User: What surface of Thermus thermophilus cytochrome c-552 does this nanobody cover?

Target: QADGAKIYAQCAGCHQQNGQGIPGAFPPLAGHVAEILAKEGGREYLILVLLYGLQGQIEVKGMKYNGVMSSFAQLKDEEIAAVLNHIATAWGDAKKVKGFKPFTAEEVKKLRAKKLTPQQVLAERKKLGLK

Nanobody: QWQLVESGGGLVQAGGSLRLSCTASGRSFSIYGMGWYRQTAGNEREWVAYILLSGSPTYADSVKGRFTISRDNAKNTVYLQMNSLKPEDTAVYYCAAWVRDLYSGNPNNWYLSWGQGTPVTVSS

Folding the sequences together gives this model.
Amino acid sequence: QADGAKIYAQCAGCHQQNGQGIPGAFPPLAGHVAEILAKEGGREYLILVLLYGLQGQIEVKGMKYNGVMSSFAQLKDEEIAAVLNHIATAWGDAKKVKGFKPFTAEEVKKLRAKKLTPQQVLAERKKLGLK
Amino acid sequence: QWQLVESGGGLVQAGGSLRLSCTASGRSFSIYGMGWYRQTAGNEREWVAYILLSGSPTYADSVKGRFTISRDNAKNTVYLQMNSLKPEDTAVYYCAAWVRDLYSGNPNNWYLSWGQGTPVTVSS
Repeated sequence: QADGAKIYAQCAGCHQQNGQGIPGAFPPLAGHVAEILAKEGGREYLILVLLYGLQGQIEVKGMKYNGVMSSFAQLKDEEIAAVLNHIATAWGDAKKVKGFKPFTAEEVKKLRAKKLTPQQVLAERKKLGLK
Repeated sequence: QWQLVESGGGLVQAGGSLRLSCTASGRSFSIYGMGWYRQTAGNEREWVAYILLSGSPTYADSVKGRFTISRDNAKNTVYLQMNSLKPEDTAVYYCAAWVRDLYSGNPNNWYLSWGQGTPVTVSS
């Protein structure tokens, strides 16, 4: 928990401490993570975003974003799981998700072999039914 | 060699104006957008304004209507026009850019690059 919050400092320049992002530039995480986690495959998608980045147009809470999220593959599996657990819990998103379970390093390890591009990660988002 | 250089800070009376500028230099980087953050002692950096490559500006609520961000595409320079300044605007102002090094071994490595900061003091 403490490690996840500390790791999130690397994210806060774009997504802000309150998870609200910067309108039109960097999408919010607060509230949107719950929308993602409600989808089958949403957990895996969040891990893929951190491992491989995300590039292309998306829509979050009615606003379009057409930018780029960096890969954080240099983080350890435990660190990726920790920051995702911080993101899921810091702003109440996990409470909105039926049956939420903490992310694990094993889940991250399984997905490192996929070697997706940021555009392929966007395709994974679209498969979930997200814009 | 990539760098961000700010200028324009200083001391100003409440109600006054300042214009900050930030010039990006370096030919081996992709720039997605640029913006301004500010920091007071003992606090984390706070986002102030950001302008996308497209030229669309966005502002923190605390500065809307008083601050205007603009860019000069030919000079890779962004400006922050700060009007109706208040003592609460006193901070070190940092230019930031969302960039990727084109010669990096990791094509997915984007990061916020920061200038060294320019102090602004607004006296009451």

Advisor: It covers target Gly13 and Cys14, loop stretches Ile22 to Phe26 and Asn66 to Ser71, and Pro118. Numbering is sequential along each chain, not an antibody scheme. All structures and outcomes here are computed predictions, not measurements.

User: What does Y32L+T58V do?

Advisor: The predicted effect is neutral, so the start remains the running best. In CDR1, Tyr32 hydrogen-bonds to the backbone of target Asn66 and Gly67, whereas leucine only grazes target Val68. In CDR2, valine lacks Thr58's hydroxyl and trades a hydrogen bond to target Pro23's backbone for packing against that residue.

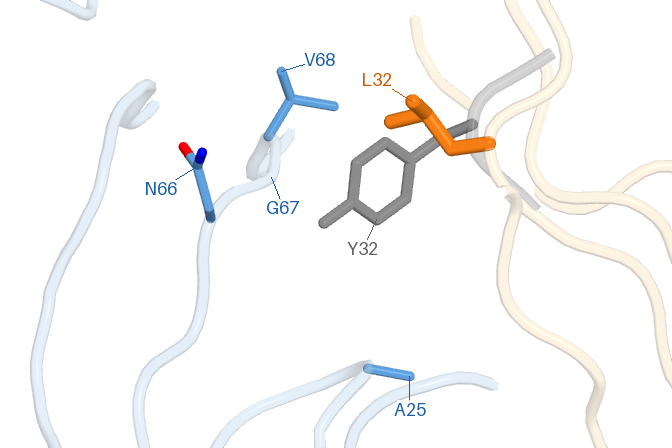
Y32L near target Asn66, Gly67 and Val68, with the old side chain gray, the new orange and the target blue. Each close-up shows one of several predicted models, with close polar atoms joined by dashes; the text counts only contacts that most of the models share.

User: And Y50L+W110E?

Advisor: The predicted effect is strongly negative. Beforehand, CDR2's Tyr50 rests against target Ala25 and Phe26, and CDR3's Trp110 against target Val68. Afterwards, the binder cannot be placed reliably. Removing aromatic cover from nonpolar surface may be responsible, but neither edit is isolated.

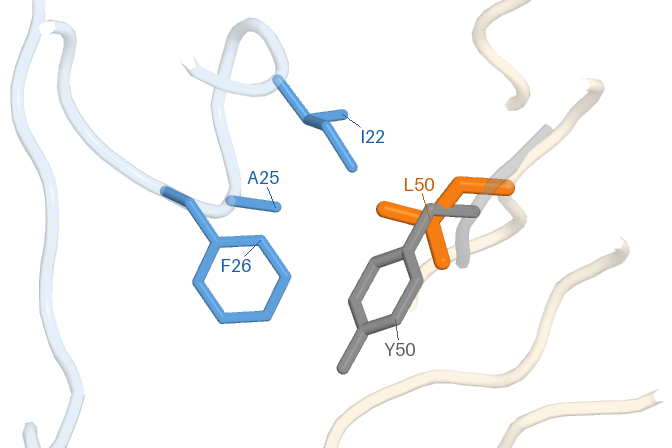
Y50L beside target Ile22, Ala25 and Phe26.

User: What about Y32Q+W110Y?

Advisor: This design has a slightly negative predicted effect. Binder Gln32 loses tyrosine's contacts, while Tyr110 preserves the packing on target Val68 and the backbone hydrogen bond to target Ser70. Binder Trp98 also loses contact with target Cys14, Val68 and Ser70, which may contribute.

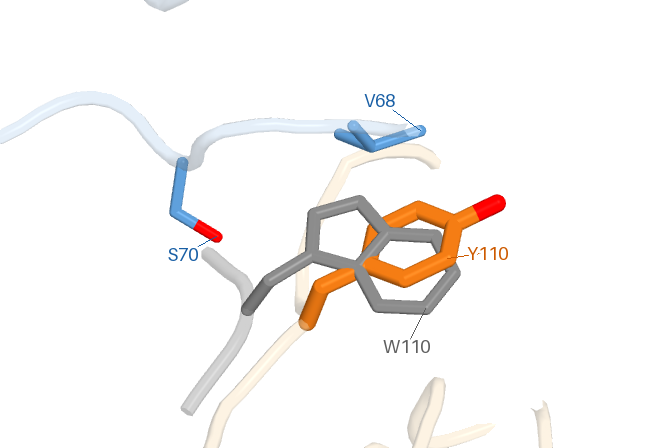
W110Y beside target Val68 and Ser70.

User: How does N108W fare?

Advisor: Its predicted effect is negative. In CDR3, Asn108 touches target Pro118 and bonds through its backbone to target Ser70 and Ser71. Tryptophan adds target Gln55 and Gln119 but gives up the Ser71 bond, and binder Trp98 loses its bond to target Val68. The bulk may shift the loop.

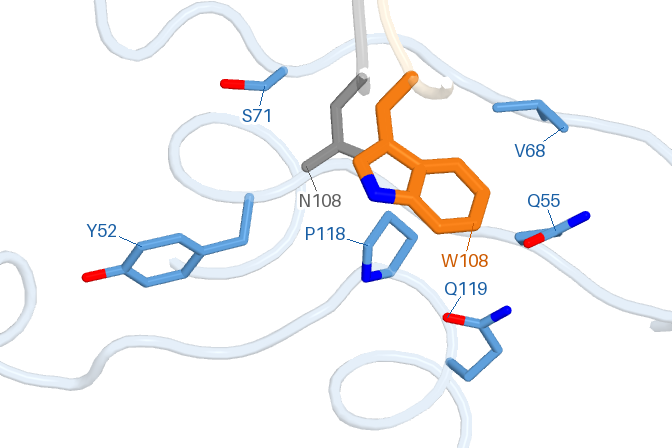
N108W among target Gln55, Ser71, Pro118 and Gln119.

User: What happens with T58Y?

Advisor: A strongly negative effect is predicted. Binder Thr58's hydrogen bond to target Pro23 gives way to a ring lying across target Ile22, Pro23 and Gly24, and framework Trp47 loses its contact with that proline. Tyrosine may be too large for this spot.

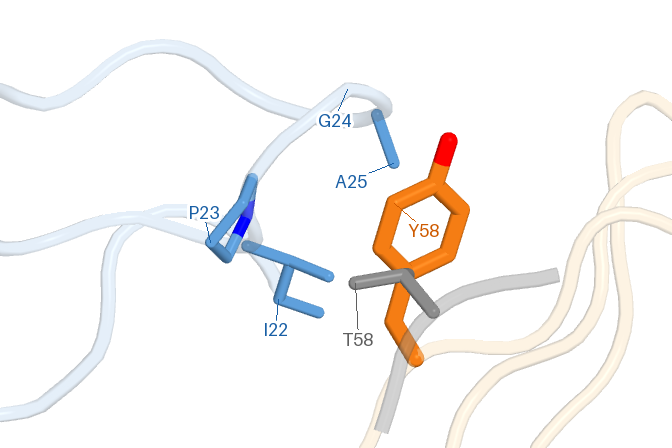
T58Y against target Ile22, Pro23 and Gly24.

User: And W98F+N106D?

Advisor: The predicted effect is positive, and this design becomes the running best. In CDR3, Phe98 keeps tryptophan's contacts with target Cys14 and Phe26, leaves target Ser70, and packs against target Val68 instead of bonding to its backbone. A smaller, wholly nonpolar ring may fit this patch better. Binder position 106 makes no lasting contact before or after, though this pair alone cannot assign credit.

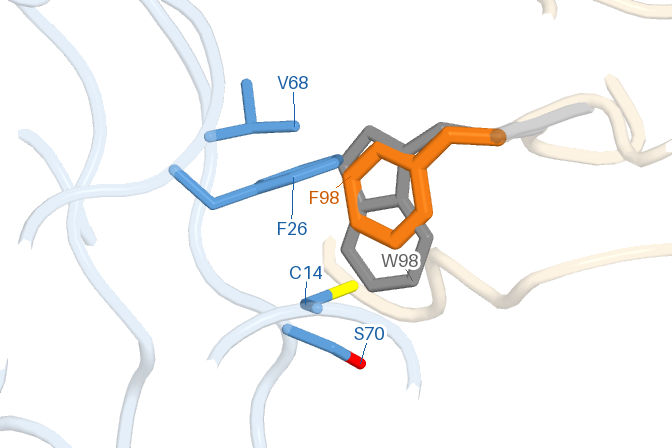
W98F among target Cys14, Phe26, Val68 and Ser70.

User: What does Y50R+L112V do from there?

Advisor: Its predicted effect is strongly negative, leaving no dependable binding arrangement. Binder Tyr50 otherwise covers target Ile22, Ala25 and Phe26, and CDR3's Leu112 covers target Gly13 and Cys14. A charge on nonpolar surface, a shorter reach from valine, or both could explain it.

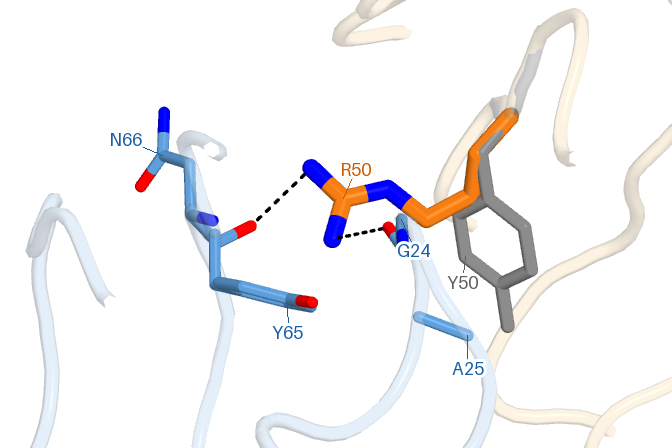
Y50R near target Gly24, Ala25, Tyr65 and Asn66, with the old binder laid onto the new pose.

User: What about F98W?

Advisor: The reversal has a negative predicted effect. Tryptophan regains its bond to target Val68, but binder Asn108 and Trp110 lose backbone bonds to target Ser71 and Ser70, respectively. Since binder Asp106 stays, this isolates a preference for phenylalanine, perhaps because it lets the rest of CDR3 settle.

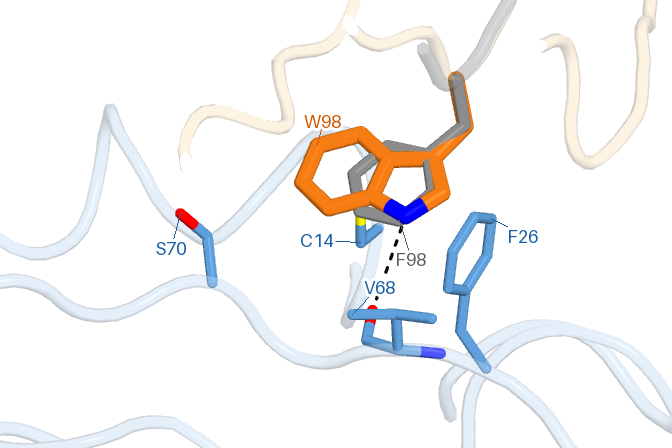
F98W among target Cys14, Phe26, Val68 and Ser70.

User: How does Y32I+W110Y fare?

Advisor: The predicted effect is negative. In the running best, Tyr32 bonds to target Ala25's backbone and touches target Phe26 and Gly67; isoleucine holds none of these. Binder Tyr110 keeps tryptophan's contacts except the packing on target Ser70. Binder Phe98 also slips off target Cys14 and Val68, a possible cost of either edit.

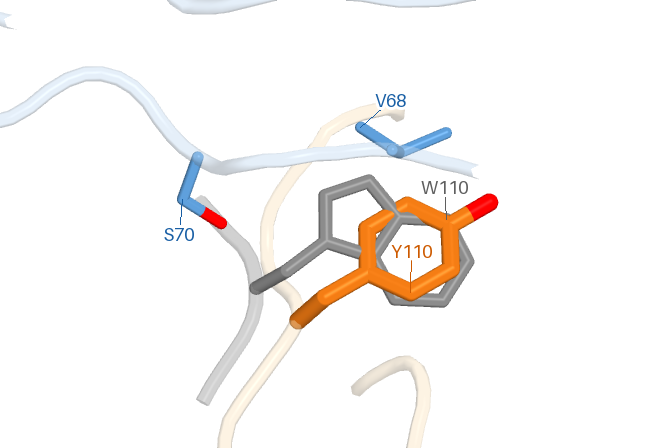
W110Y next to target Val68 and Ser70.

User: And N108W on this background?

Advisor: Here the predicted effect is neutral, and the edit is not kept. Tryptophan again loses the bond to target Ser71 and reaches target Gln119 alongside Pro118. Its cost apparently depends on the surrounding CDR3 sequence, but it helps in neither setting.

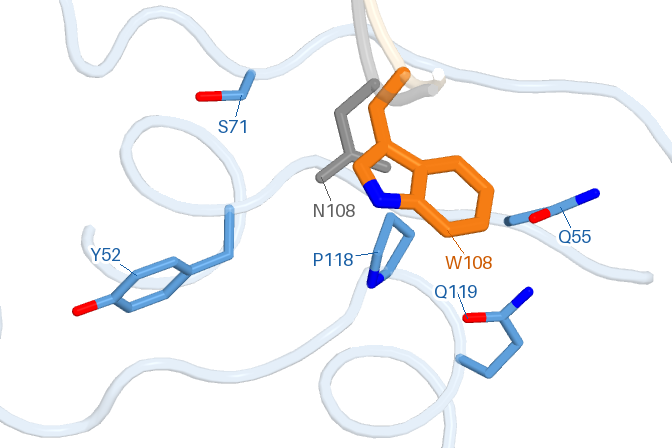
N108W near target Ser71, Pro118 and Gln119.

User: What does Y32N do?

Advisor: A slightly positive predicted effect makes this the running best. Asparagine gives up tyrosine's contacts with target Ala25, Phe26 and Gly67. Binder Leu52 gains target Gly24, while binder Asn108 loses its bond to target Ser71. These contacts do not readily explain the gain.

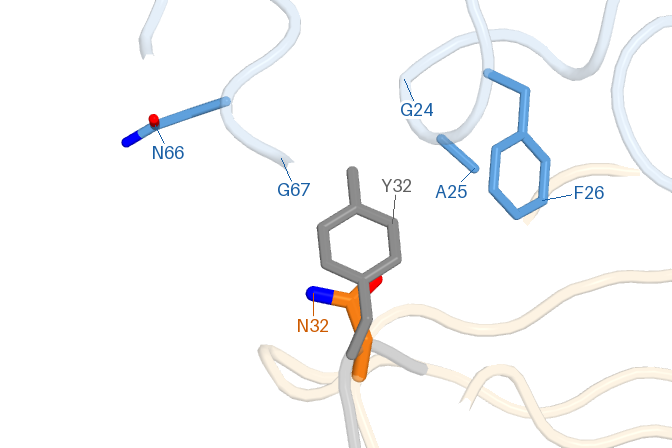
Y32N near target Ala25, Phe26 and Gly67.

User: What about S28G+S54D?

Advisor: The predicted effect is neutral, so neither edit carries forward. These CDR1 and CDR2 positions have no persistent contact with the target before or after, which may explain their tolerance.

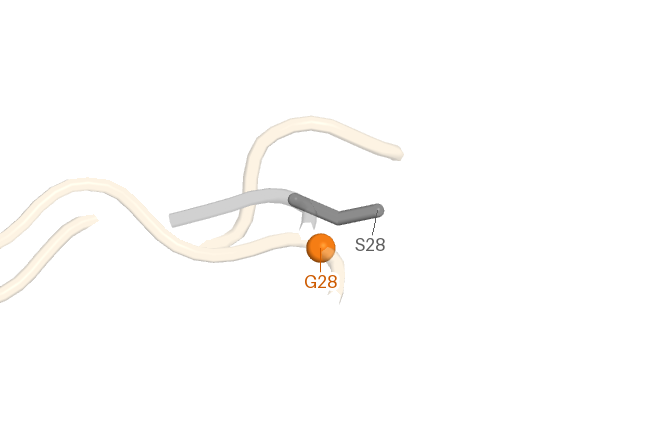
S28G, with no target residue close enough to draw.

User: And T58V+N109H?

Advisor: The pair has a positive predicted effect and joins the running best. Binder Thr58 by now only brushes target Ile22 and Pro23, whereas valine sits against the nonpolar proline. In CDR3, His109 turns asparagine's faint contact with target Ser70 into a hydrogen bond, and binder Asp106 and Asn108 gain bonds to target Ser71. This polar network may account for the gain, though neither edit is tested alone.

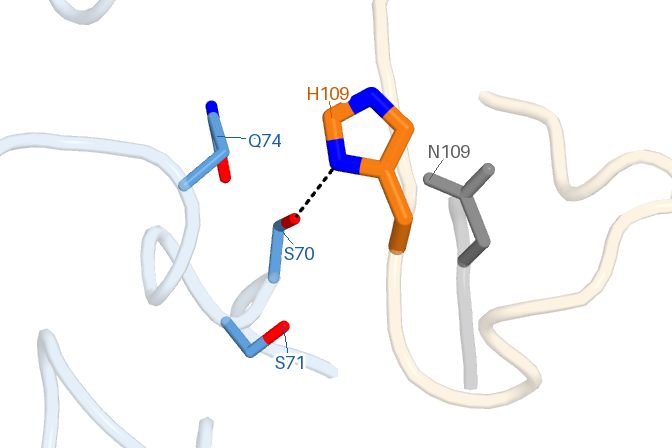
N109H beside target Ser70, Ser71 and Gln74.

User: How does S104D+L112M fare?

Advisor: Its predicted effect is neutral, and the running best stands. CDR3 position 104 has no stable contact either way. Binder Met112 touches target Phe26 in place of leucine's Gly13 and Cys14, perhaps an even exchange of nonpolar packing, although binder His109 loses its bond to target Ser70.

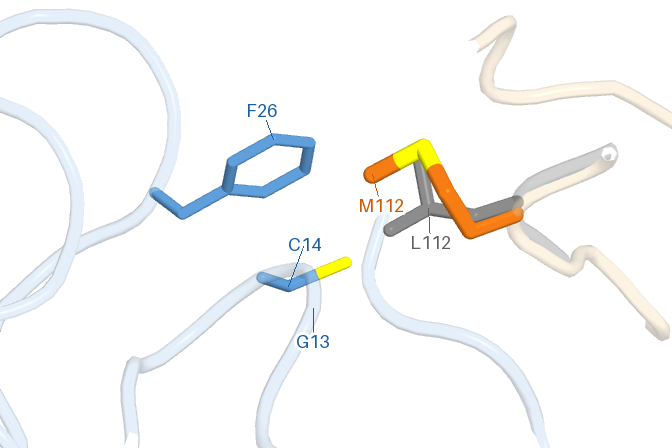
L112M near target Gly13, Cys14 and Phe26.

User: Which design is best overall?

Advisor: The one carrying Y32N+T58V+W98F+N106D+N109H, with a strongly positive predicted effect relative to the start and a confidently modelled interface.

Sequence: QWQLVESGGGLVQAGGSLRLSCTASGRSFSINGMGWYRQTAGNEREWVAYILLSGSPVYADSVKGRFTISRDNAKNTVYLQMNSLKPEDTAVYYCAAFVRDLYSGDPNHWYLSWGQGTPVTVSS

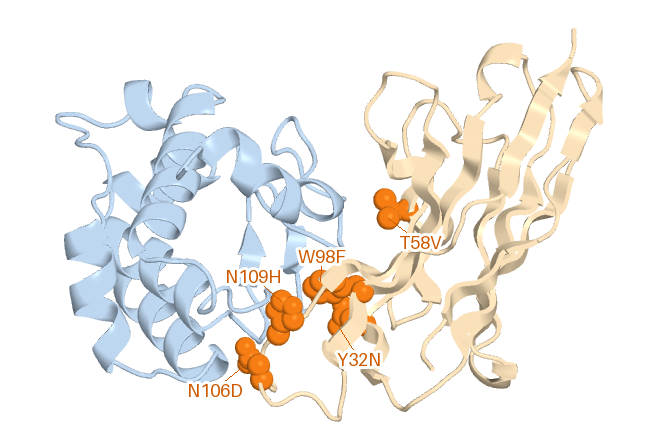
The final complex, with the target pale blue, the binder pale orange and the changed side chains as orange spheres.

User: What does this target want from a binder?

Advisor: The predictions favor nonpolar packing bordered by hydrogen bonds. Binder Phe98 covers target Cys14, Phe26 and Val68. Aromatic Trp47 and Tyr50 and aliphatic Leu52 and Val58 line the target's Ile22 to Phe26 loop, while binder Tyr37 and Leu112 meet target Gly13. Binder Trp110 lies on target Val68, and target Ser70 and Ser71 take hydrogen bonds from the binder's polar Asp106 and His109 and its backbone at 108 and 110. Binder position 32 needs no ring.

The predictions disfavor extra bulk in the form of tyrosine at binder position 58 or tryptophan at 98, and offer no reward for tryptophan at 108. They also favor keeping binder Tyr50 and Trp110: every design replacing either fares worse, though always with a second edit present.